Ribosomal protein L27 and a designed antibody Fv: substitutions at the interface

The antibody covers a largely greasy patch of its target, built from strand and loop residues with two helical side chains at its margin and a polar, positively charged stretch alongside. The target is ribosomal protein L27 from Hexamitinae, a component of the large ribosomal subunit. Every structure and every outcome here is a computed prediction; none has been measured in an assay.

Target sequence: MSIFKSNTVCLILQGRHAGKKCVVVEAHDNLVTVVGIASFPRVIRTNMNQKQAERRSKLATFIKVYHAIHLMPTRYSHKQAFSAAVNSKSLKEANLKKAALATVQTKLQEEYIQGSDSWLFKKLPF

Starting antibody, heavy then light chain: VH: EVQLLESGGGLVQPGGSLRLSCAASGLHFQPTYDTWVRQAPGKGLEWVSGIIDSIGLIYYADSVKGRFTISRDNSKNTLYLQMNSLRAEDTAVYYCAKLVFREYLQSYWGQGTLVTVSS VL: DIQMTQSPSSLSASVGDRVTITCRSSQGIKDFLAWYQQKPEKAPQSLIYAASNLRSGVPSRFSGSGSGTDFTLTISNLQPEDFATYYCQQFDIQAWTFGGGTKVEIK

Folding the sequences together gives this model.
Amino acid sequence: MSIFKSNTVCLILQGRHAGKKCVVVEAHDNLVTVVGIASFPRVIRTNMNQKQAERRSKLATFIKVYHAIHLMPTRYSHKQAFSAAVNSKSLKEANLKKAALATVQTKLQEEYIQGSDSWLFKKLPF
Amino acid sequence: EVQLLESGGGLVQPGGSLRLSCAASGLHFQPTYDTWVRQAPGKGLEWVSGIIDSIGLIYYADSVKGRFTISRDNSKNTLYLQMNSLRAEDTAVYYCAKLVFREYLQSYWGQGTLVTVSS
Amino acid sequence: DIQMTQSPSSLSASVGDRVTITCRSSQGIKDFLAWYQQKPEKAPQSLIYAASNLRSGVPSRFSGSGSGTDFTLTISNLQPEDFATYYCQQFDIQAWTFGGGTKVEIK
């Protein structure tokens, strides 16, 4: 329980996002709320419409609740906190969740573009 | 009770190959980070390789990259280390060690199997 | 890569003594550190996990402390069965790193 402190970087072990990294926002009992990176920016082709190109140029991020057994905590921490935008209340209401997702994406995107050396942004050697 | 049993060690000439096995019981339904750790005679412990099979994550120490391959057979709950192009400096007792995620970074170790690389 | 510097490399002590072994990491590792005991011809045995948590079945005379970069294993009231080699180990998903070991010998 205590090993899932806020801002701990974790590796996801099961589910759709298995193999991806995330940051702990909060933990209650065996449930851990995280924000994560689903995919990194990709190459833009000239035959894409503006909406497709814009989506591929951005980090794709997510917010999810995991059971603790599906996460591997690491010694790494991520400095940016998300507790103001992301909590159990904001995840239950659709408009609040949409706003939280947008906030997470914006903050992580800014850090990534600035060249952050956070381990959260390091690609794993698969 | 968690039990790890290594096998496959022995005497081999330089350039030869061996495959080590680690059979596990008591951990079938728990995700683990599985590793091989070796200890040369009279020396300290050296991590060799690690795997989280469920996500395809594999790492090797620089000293063994390209020569050793870690793998796992989930149906037999068995961890393997294929060792090729063996060198005298690979002589060691090889342990399998498993880190159990839900047990707060606690590890379990086998008793080891001796690999001797000598002419 | 994270380097673990363990000291002393050996020490001599008498039964009943209090001994202290230190381990320093080259980078901050929070409390992602373990301590092991190894007796001759045996596999390492876990003593302490997450820097300070005593593994079940380990005598209370063993204790661990520290976080970040500086860690200590203390054995109070040393017993005959405690003469062994002790290793610290940091956990990093990319590689485990062990200290060089501390051999505790009877004086």

Prefixes H: and L: mark the antibody's heavy and light chains, and residues without a prefix belong to the target. Numbering is sequential along each chain. In the starting model the heavy chain takes the greasy side: H:I52 and H:F101 meet M72, H:I55 sits against L13, A18 and G19, and H:L57 and H:Y59 reach F126 and P125 near the target's C-terminus. The light chain takes the polar side, where L:D92 forms a salt bridge with R75 and L:K30 hydrogen-bonds around Y76 and S77. Each variant below is compared with the incumbent, the best design so far.

1. The first variant combines H:Y59K + L:I29L. H:Y59, in CDR-H2, packs against P125; L:I29, in CDR-L1, packs against R75. Should H:Y59K + L:I29L be made, recognition of the target is predicted to continue essentially unaltered, and the incumbent stays. Both new side chains only graze their old partners, and L:F91 loses its contact with M72. The likely reading is that neither original contact contributes much, although a paired change could hide opposing effects.

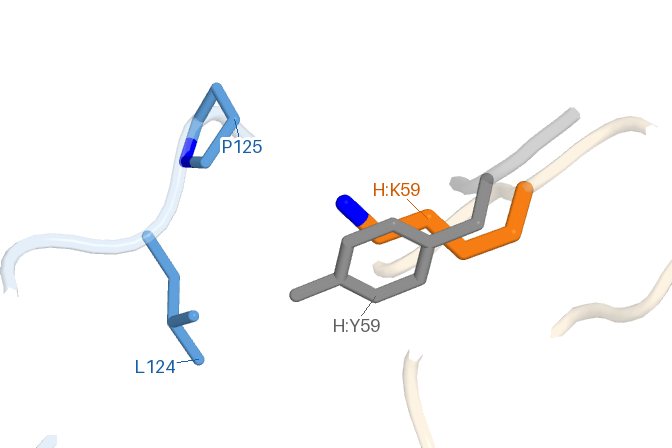
Close-up of H:Y59K near L124 and P125, with the old side chain gray, the new one orange and the target's residues blue. Dashes in these pictures mark polar contacts in a single prediction; the description keeps to bonds found in a majority of the models.

2. The next substitution is H:L57G, in CDR-H2, where the leucine packs against F126. For the binder carrying H:L57G, the predicted association with the target is disfavored relative to the incumbent, which is retained. Glycine makes no steady contact, H:Y59 lets go of P125, and L:D92 loses its hydrogen bond to Y76. New contacts from H:Y104 to M1 and from L:Q94 to P125 do not make up the difference. Losing a hydrophobic side chain beside a phenylalanine is the probable cause.

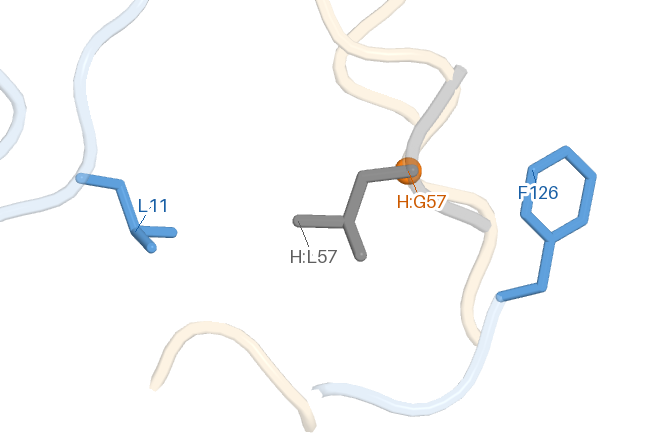
Close-up of H:L57G with L11 and F126 of the target.

3. This variant pairs H:I55L + L:D92T. H:I55, in CDR-H2, packs against L13, A18 and G19; L:D92, in CDR-L3, holds a salt bridge with R75 and a hydrogen bond to Y76. Benchmarked against the incumbent, the H:I55L + L:D92T variant ranks far lower for predicted binding, and the incumbent stays. The model no longer places the antibody reliably, so new contacts cannot be read. Threonine has no charge to offer R75, which may contribute, but the leucine change is not separated from it.

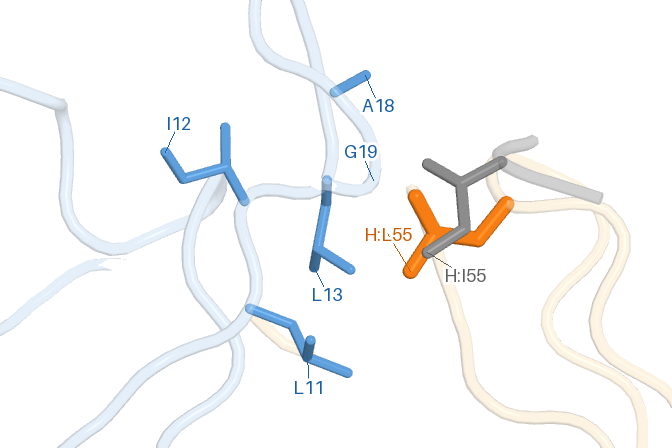
Close-up of H:I55L with L11, I12, L13, A18 and G19 of the target.

4. Here the substitutions are H:F101I + L:D92N. H:F101, in CDR-H3, packs against L13 and M72, while L:D92 makes the R75 salt bridge and the Y76 hydrogen bond. With H:F101I + L:D92N on the binder, predicted affinity is greatly decreased relative to the incumbent, which is kept. Again the binding pose is too uncertain to interpret. Asparagine, like threonine, lacks the negative charge that pairs with R75; isoleucine gives up an aromatic ring. Either loss could matter, and the variant cannot apportion them.

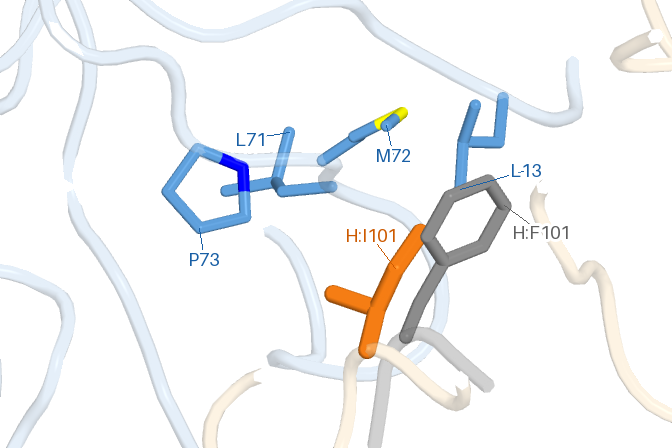
Close-up of H:F101I with L13, L71, M72 and P73 of the target.

5. This variant carries H:Y104N + L:F91Y. H:Y104, in CDR-H3, packs against I3; L:F91, in CDR-L3, packs against M72. The H:Y104N + L:F91Y variant is likely, by prediction, to bind the target far less avidly than the incumbent, which remains in place. No dependable arrangement of the complex emerges. Both changes add polarity next to hydrophobic target residues, a plausible but unproven reason, and the pair leaves open which one does the harm.

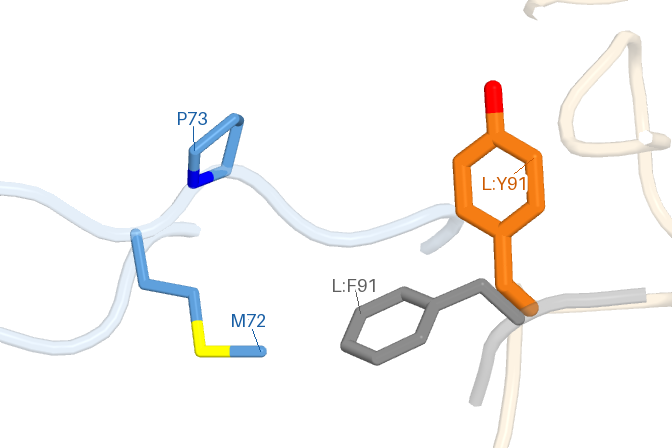
Close-up of L:F91Y, laid onto the earlier design's pose, with M72 and P73 of the target.

6. L:F91L changes the same CDR-L3 phenylalanine by itself, the residue that packs against M72. Should L:F91L be made, recognition of the target is predicted to deteriorate severely, and the incumbent stays. The modelled pose is once more unreliable. Leucine is still hydrophobic, and variant 1 loses the L:F91 contact with M72 at no apparent cost, so that contact alone does not explain the size of the drop.

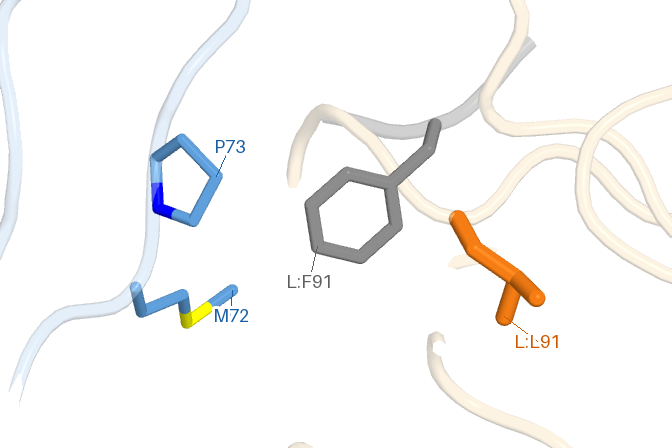
Close-up of L:F91L with M72 and P73 of the target.

7. H:Y104V alters the CDR-H3 tyrosine that packs against I3. For the binder carrying H:Y104V, the predicted association with the target is about on par with the incumbent, which is not replaced. Valine makes no steady contact, and L:D92 loses its hydrogen bond to Y76, while H:Y33 now packs against M72. That gain may compensate for the losses. The tyrosine's contact with I3 appears dispensable in this design.

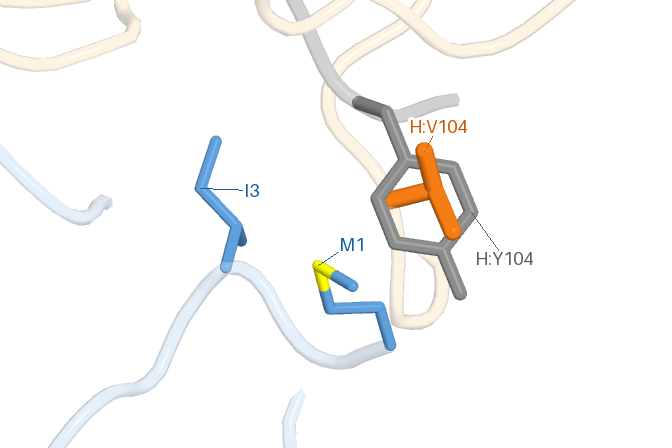
Close-up of H:Y104V with M1 and I3 of the target.

8. The substitutions are H:I55S + H:G56E, neighbors in CDR-H2. H:I55 packs against L13, A18 and G19; H:G56 makes only passing contact with F126. Benchmarked against the incumbent, the H:I55S + H:G56E variant ranks far lower for predicted binding, and the incumbent is retained. The complex cannot be placed with any certainty. A small polar serine and a charged glutamate both seem poorly matched to this greasy surface, though their shares of the loss are unknown.

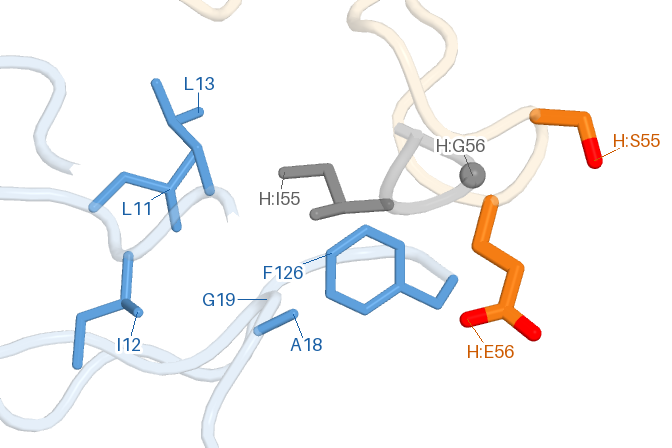
Close-up of H:I55S and H:G56E, laid onto the earlier design's pose, with L11, I12, L13, A18, G19 and F126 of the target.

9. This variant joins H:I55R + L:G28Y. H:I55 has the same greasy partners as before; L:G28, in CDR-L1, hydrogen-bonds to R75 through its backbone. With H:I55R + L:G28Y on the binder, predicted affinity is decreased relative to the incumbent, which stays. The arginine packs against A18 and F126 but gives up L13 and G19. L:Y28 keeps the backbone hydrogen bond, yet L:K30 loses those to Y76 and S77. A charged side chain probably suits the hydrophobic site poorly, but L:G28Y may share the blame.

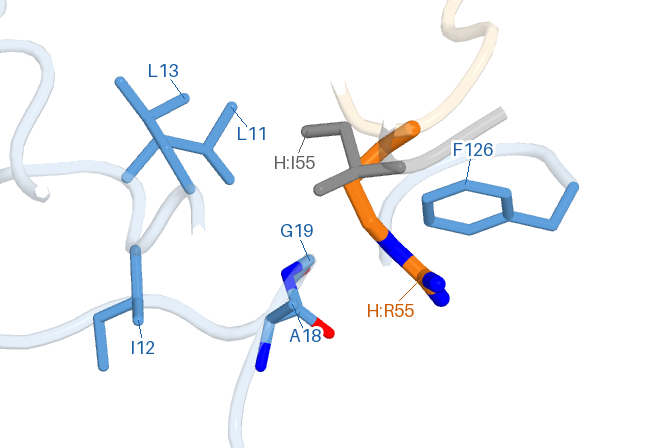
Close-up of H:I55R with L11, I12, L13, A18, G19 and F126 of the target.

10. H:Y59W returns to the CDR-H2 tyrosine that packs against P125. The H:Y59W variant is likely, by prediction, to bind the target about as well as the incumbent, which is unchanged. Tryptophan makes no steady contact, and the backbone hydrogen bond from L:G28 to R75 disappears, while H:L57 gains L124. Together with the lysine of variant 1, this suggests a position tolerant of quite different side chains.

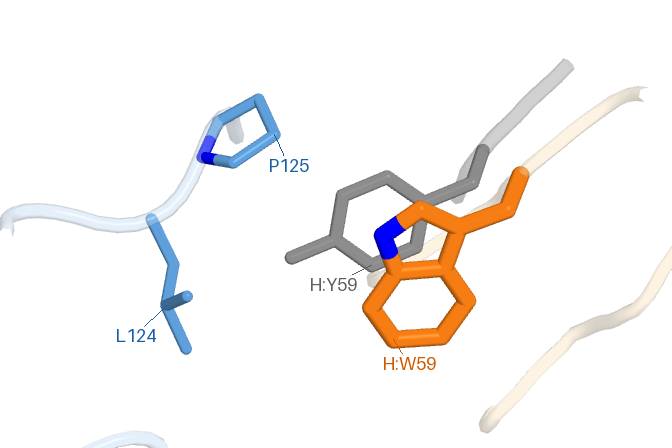
Close-up of H:Y59W with L124 and P125 of the target.

11. L:Q94E changes a CDR-L3 glutamine that merely brushes Y76 and W119. Should L:Q94E be made, recognition of the target is predicted to improve, and this variant becomes the incumbent. The glutamate hydrogen-bonds to W119 and forms a salt bridge with K122, while L:F91 loses its contact with M72. Placing a negative charge near a lysine is the likely source of the gain.

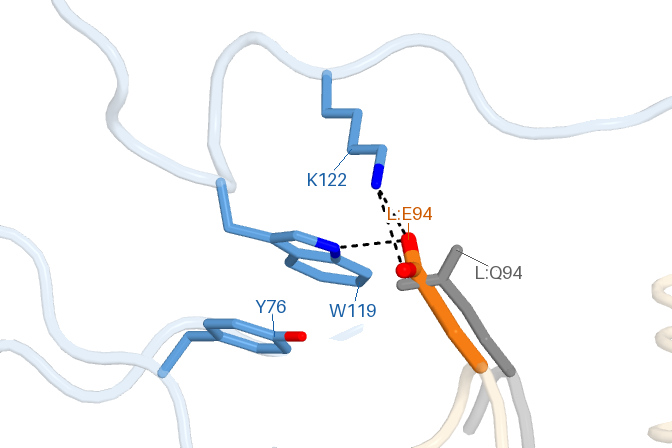
Close-up of L:Q94E with Y76, W119 and K122 of the target.

12. On that new background come H:I52V + H:I55V, both in CDR-H2. H:I52 packs against M72, and H:I55 against L13, A18 and G19. For the binder carrying H:I52V + H:I55V, the predicted association with the target is favored over the incumbent, and the variant is carried forward. H:V52 touches L11 as well as M72, and H:V55 adds F126 to its earlier partners, while L:I93 gives up L11. Valine is slightly smaller but still hydrophobic, which may fit this surface better; the separate contributions are unresolved.

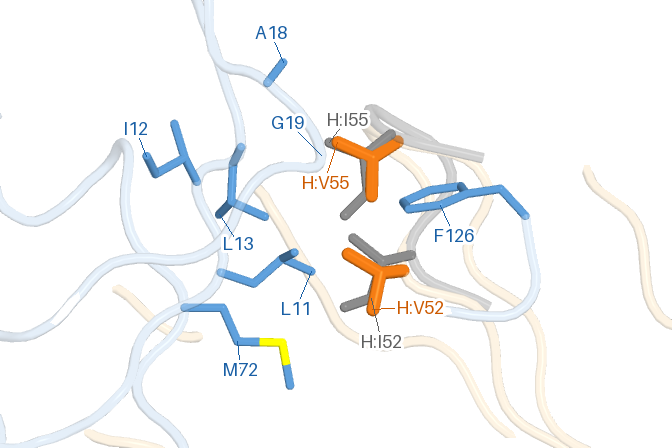
Close-up of H:I55V and H:I52V with L11, I12, L13, A18, G19, M72 and F126 of the target.

13. The variant pairs H:L57G + H:E103Q. In the incumbent H:L57 packs against L124, P125 and F126, whereas H:E103, in CDR-H3, has no steady target contact. Benchmarked against the incumbent, the H:L57G + H:E103Q variant ranks far lower for predicted binding and is not adopted. Glycine only grazes F126, H:Q103 still touches nothing steadily, and L:D31 loses a salt bridge with K5. Since H:L57G is also unfavorable alone in variant 2, the missing leucine side chain probably accounts for at least part of the loss.

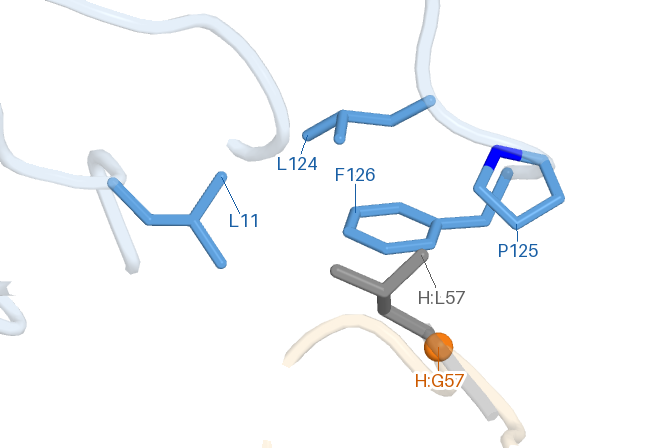
Close-up of H:L57G with L11, L124, P125 and F126 of the target.

14. L:N53I lies in CDR-L2, where the asparagine has no steady contact with the target. With L:N53I on the binder, predicted affinity is about matched to the incumbent, which stays. Isoleucine makes no steady contact either, consistent with a position outside the working interface.

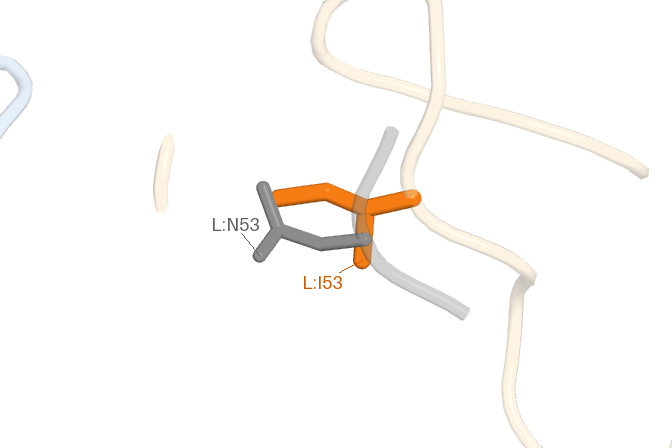
Close-up of L:N53I, with no target residue close enough to be drawn.

15. L:K30W + L:F32Q both fall in CDR-L1. L:K30 hydrogen-bonds to T8 and to the backbone of T74 and packs against R75; L:F32 packs against I3, P73, T74 and R75. The L:K30W + L:F32Q variant is likely, by prediction, to bind the target less avidly than the incumbent, which is kept. L:W30 packs against K5 and S77, L:Q32 keeps only R75, and L:I29 loses R75. Tryptophan cannot replace lysine's charge, nor glutamine the phenylalanine's ring; either loss may contribute.

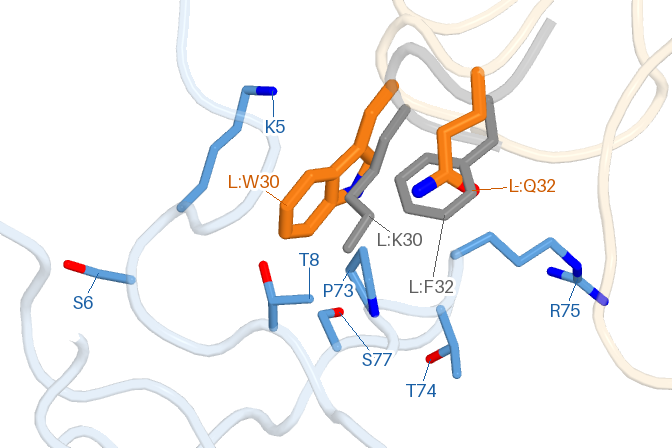
Close-up of L:K30W and L:F32Q with K5, S6, T8, P73, T74, R75 and S77 of the target.

The best design overall therefore carries L:Q94E + H:I52V + H:I55V, and is predicted to bind far better than the starting antibody.

Final antibody, heavy then light chain: VH: EVQLLESGGGLVQPGGSLRLSCAASGLHFQPTYDTWVRQAPGKGLEWVSGIVDSVGLIYYADSVKGRFTISRDNSKNTLYLQMNSLRAEDTAVYYCAKLVFREYLQSYWGQGTLVTVSS VL: DIQMTQSPSSLSASVGDRVTITCRSSQGIKDFLAWYQQKPEKAPQSLIYAASNLRSGVPSRFSGSGSGTDFTLTISNLQPEDFATYYCQQFDIEAWTFGGGTKVEIK

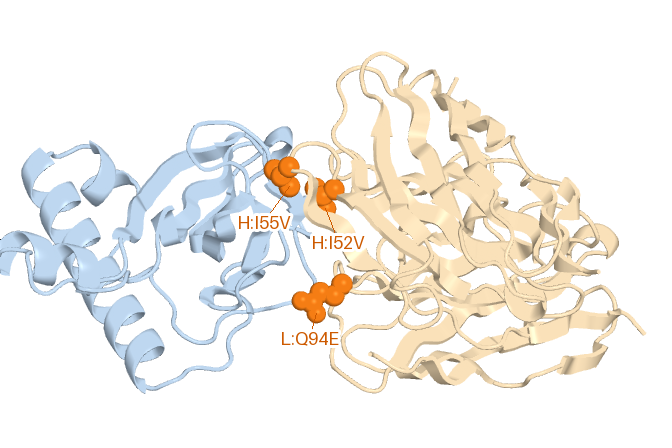
The whole final complex, target pale blue and binder pale orange, with the side chains that differ from the start as orange spheres.

What this target wants, as far as the predictions show, is a hydrophobic heavy chain beside a light chain that answers its positive charges. At H:55, against L13, A18, G19 and F126, they favor a compact, branched hydrophobic residue: valine appears in an improved variant, while leucine, serine and arginine appear in poorer ones, though always with a partner change. Valine at H:52 shares that improvement and that doubt. H:57 has the firmer case for leucine, because glycine is unfavorable there even alone.

On the light chain, L:94 favors glutamate, which reaches K122 and W119, and this substitution is tested by itself. Keeping aspartate at L:92 opposite R75 is a sensible default, since both uncharged replacements sit in much poorer variants, though never alone. Phenylalanine at L:91 is best left in place: leucine alone is strongly disfavored, for reasons the contacts do not reveal. Keeping H:F101, L:K30 and L:F32 is also prudent, with less certainty, because their replacements are tested only in combination.

Elsewhere there is more freedom. H:59 accepts lysine or tryptophan and L:53 accepts isoleucine with little predicted change. H:104 accepts valine, while asparagine there is seen only beside a change at L:91. The predictions thus favor avoiding bare glycine at H:57 and polar or charged side chains at H:55, and spending new charge where a target lysine can meet it.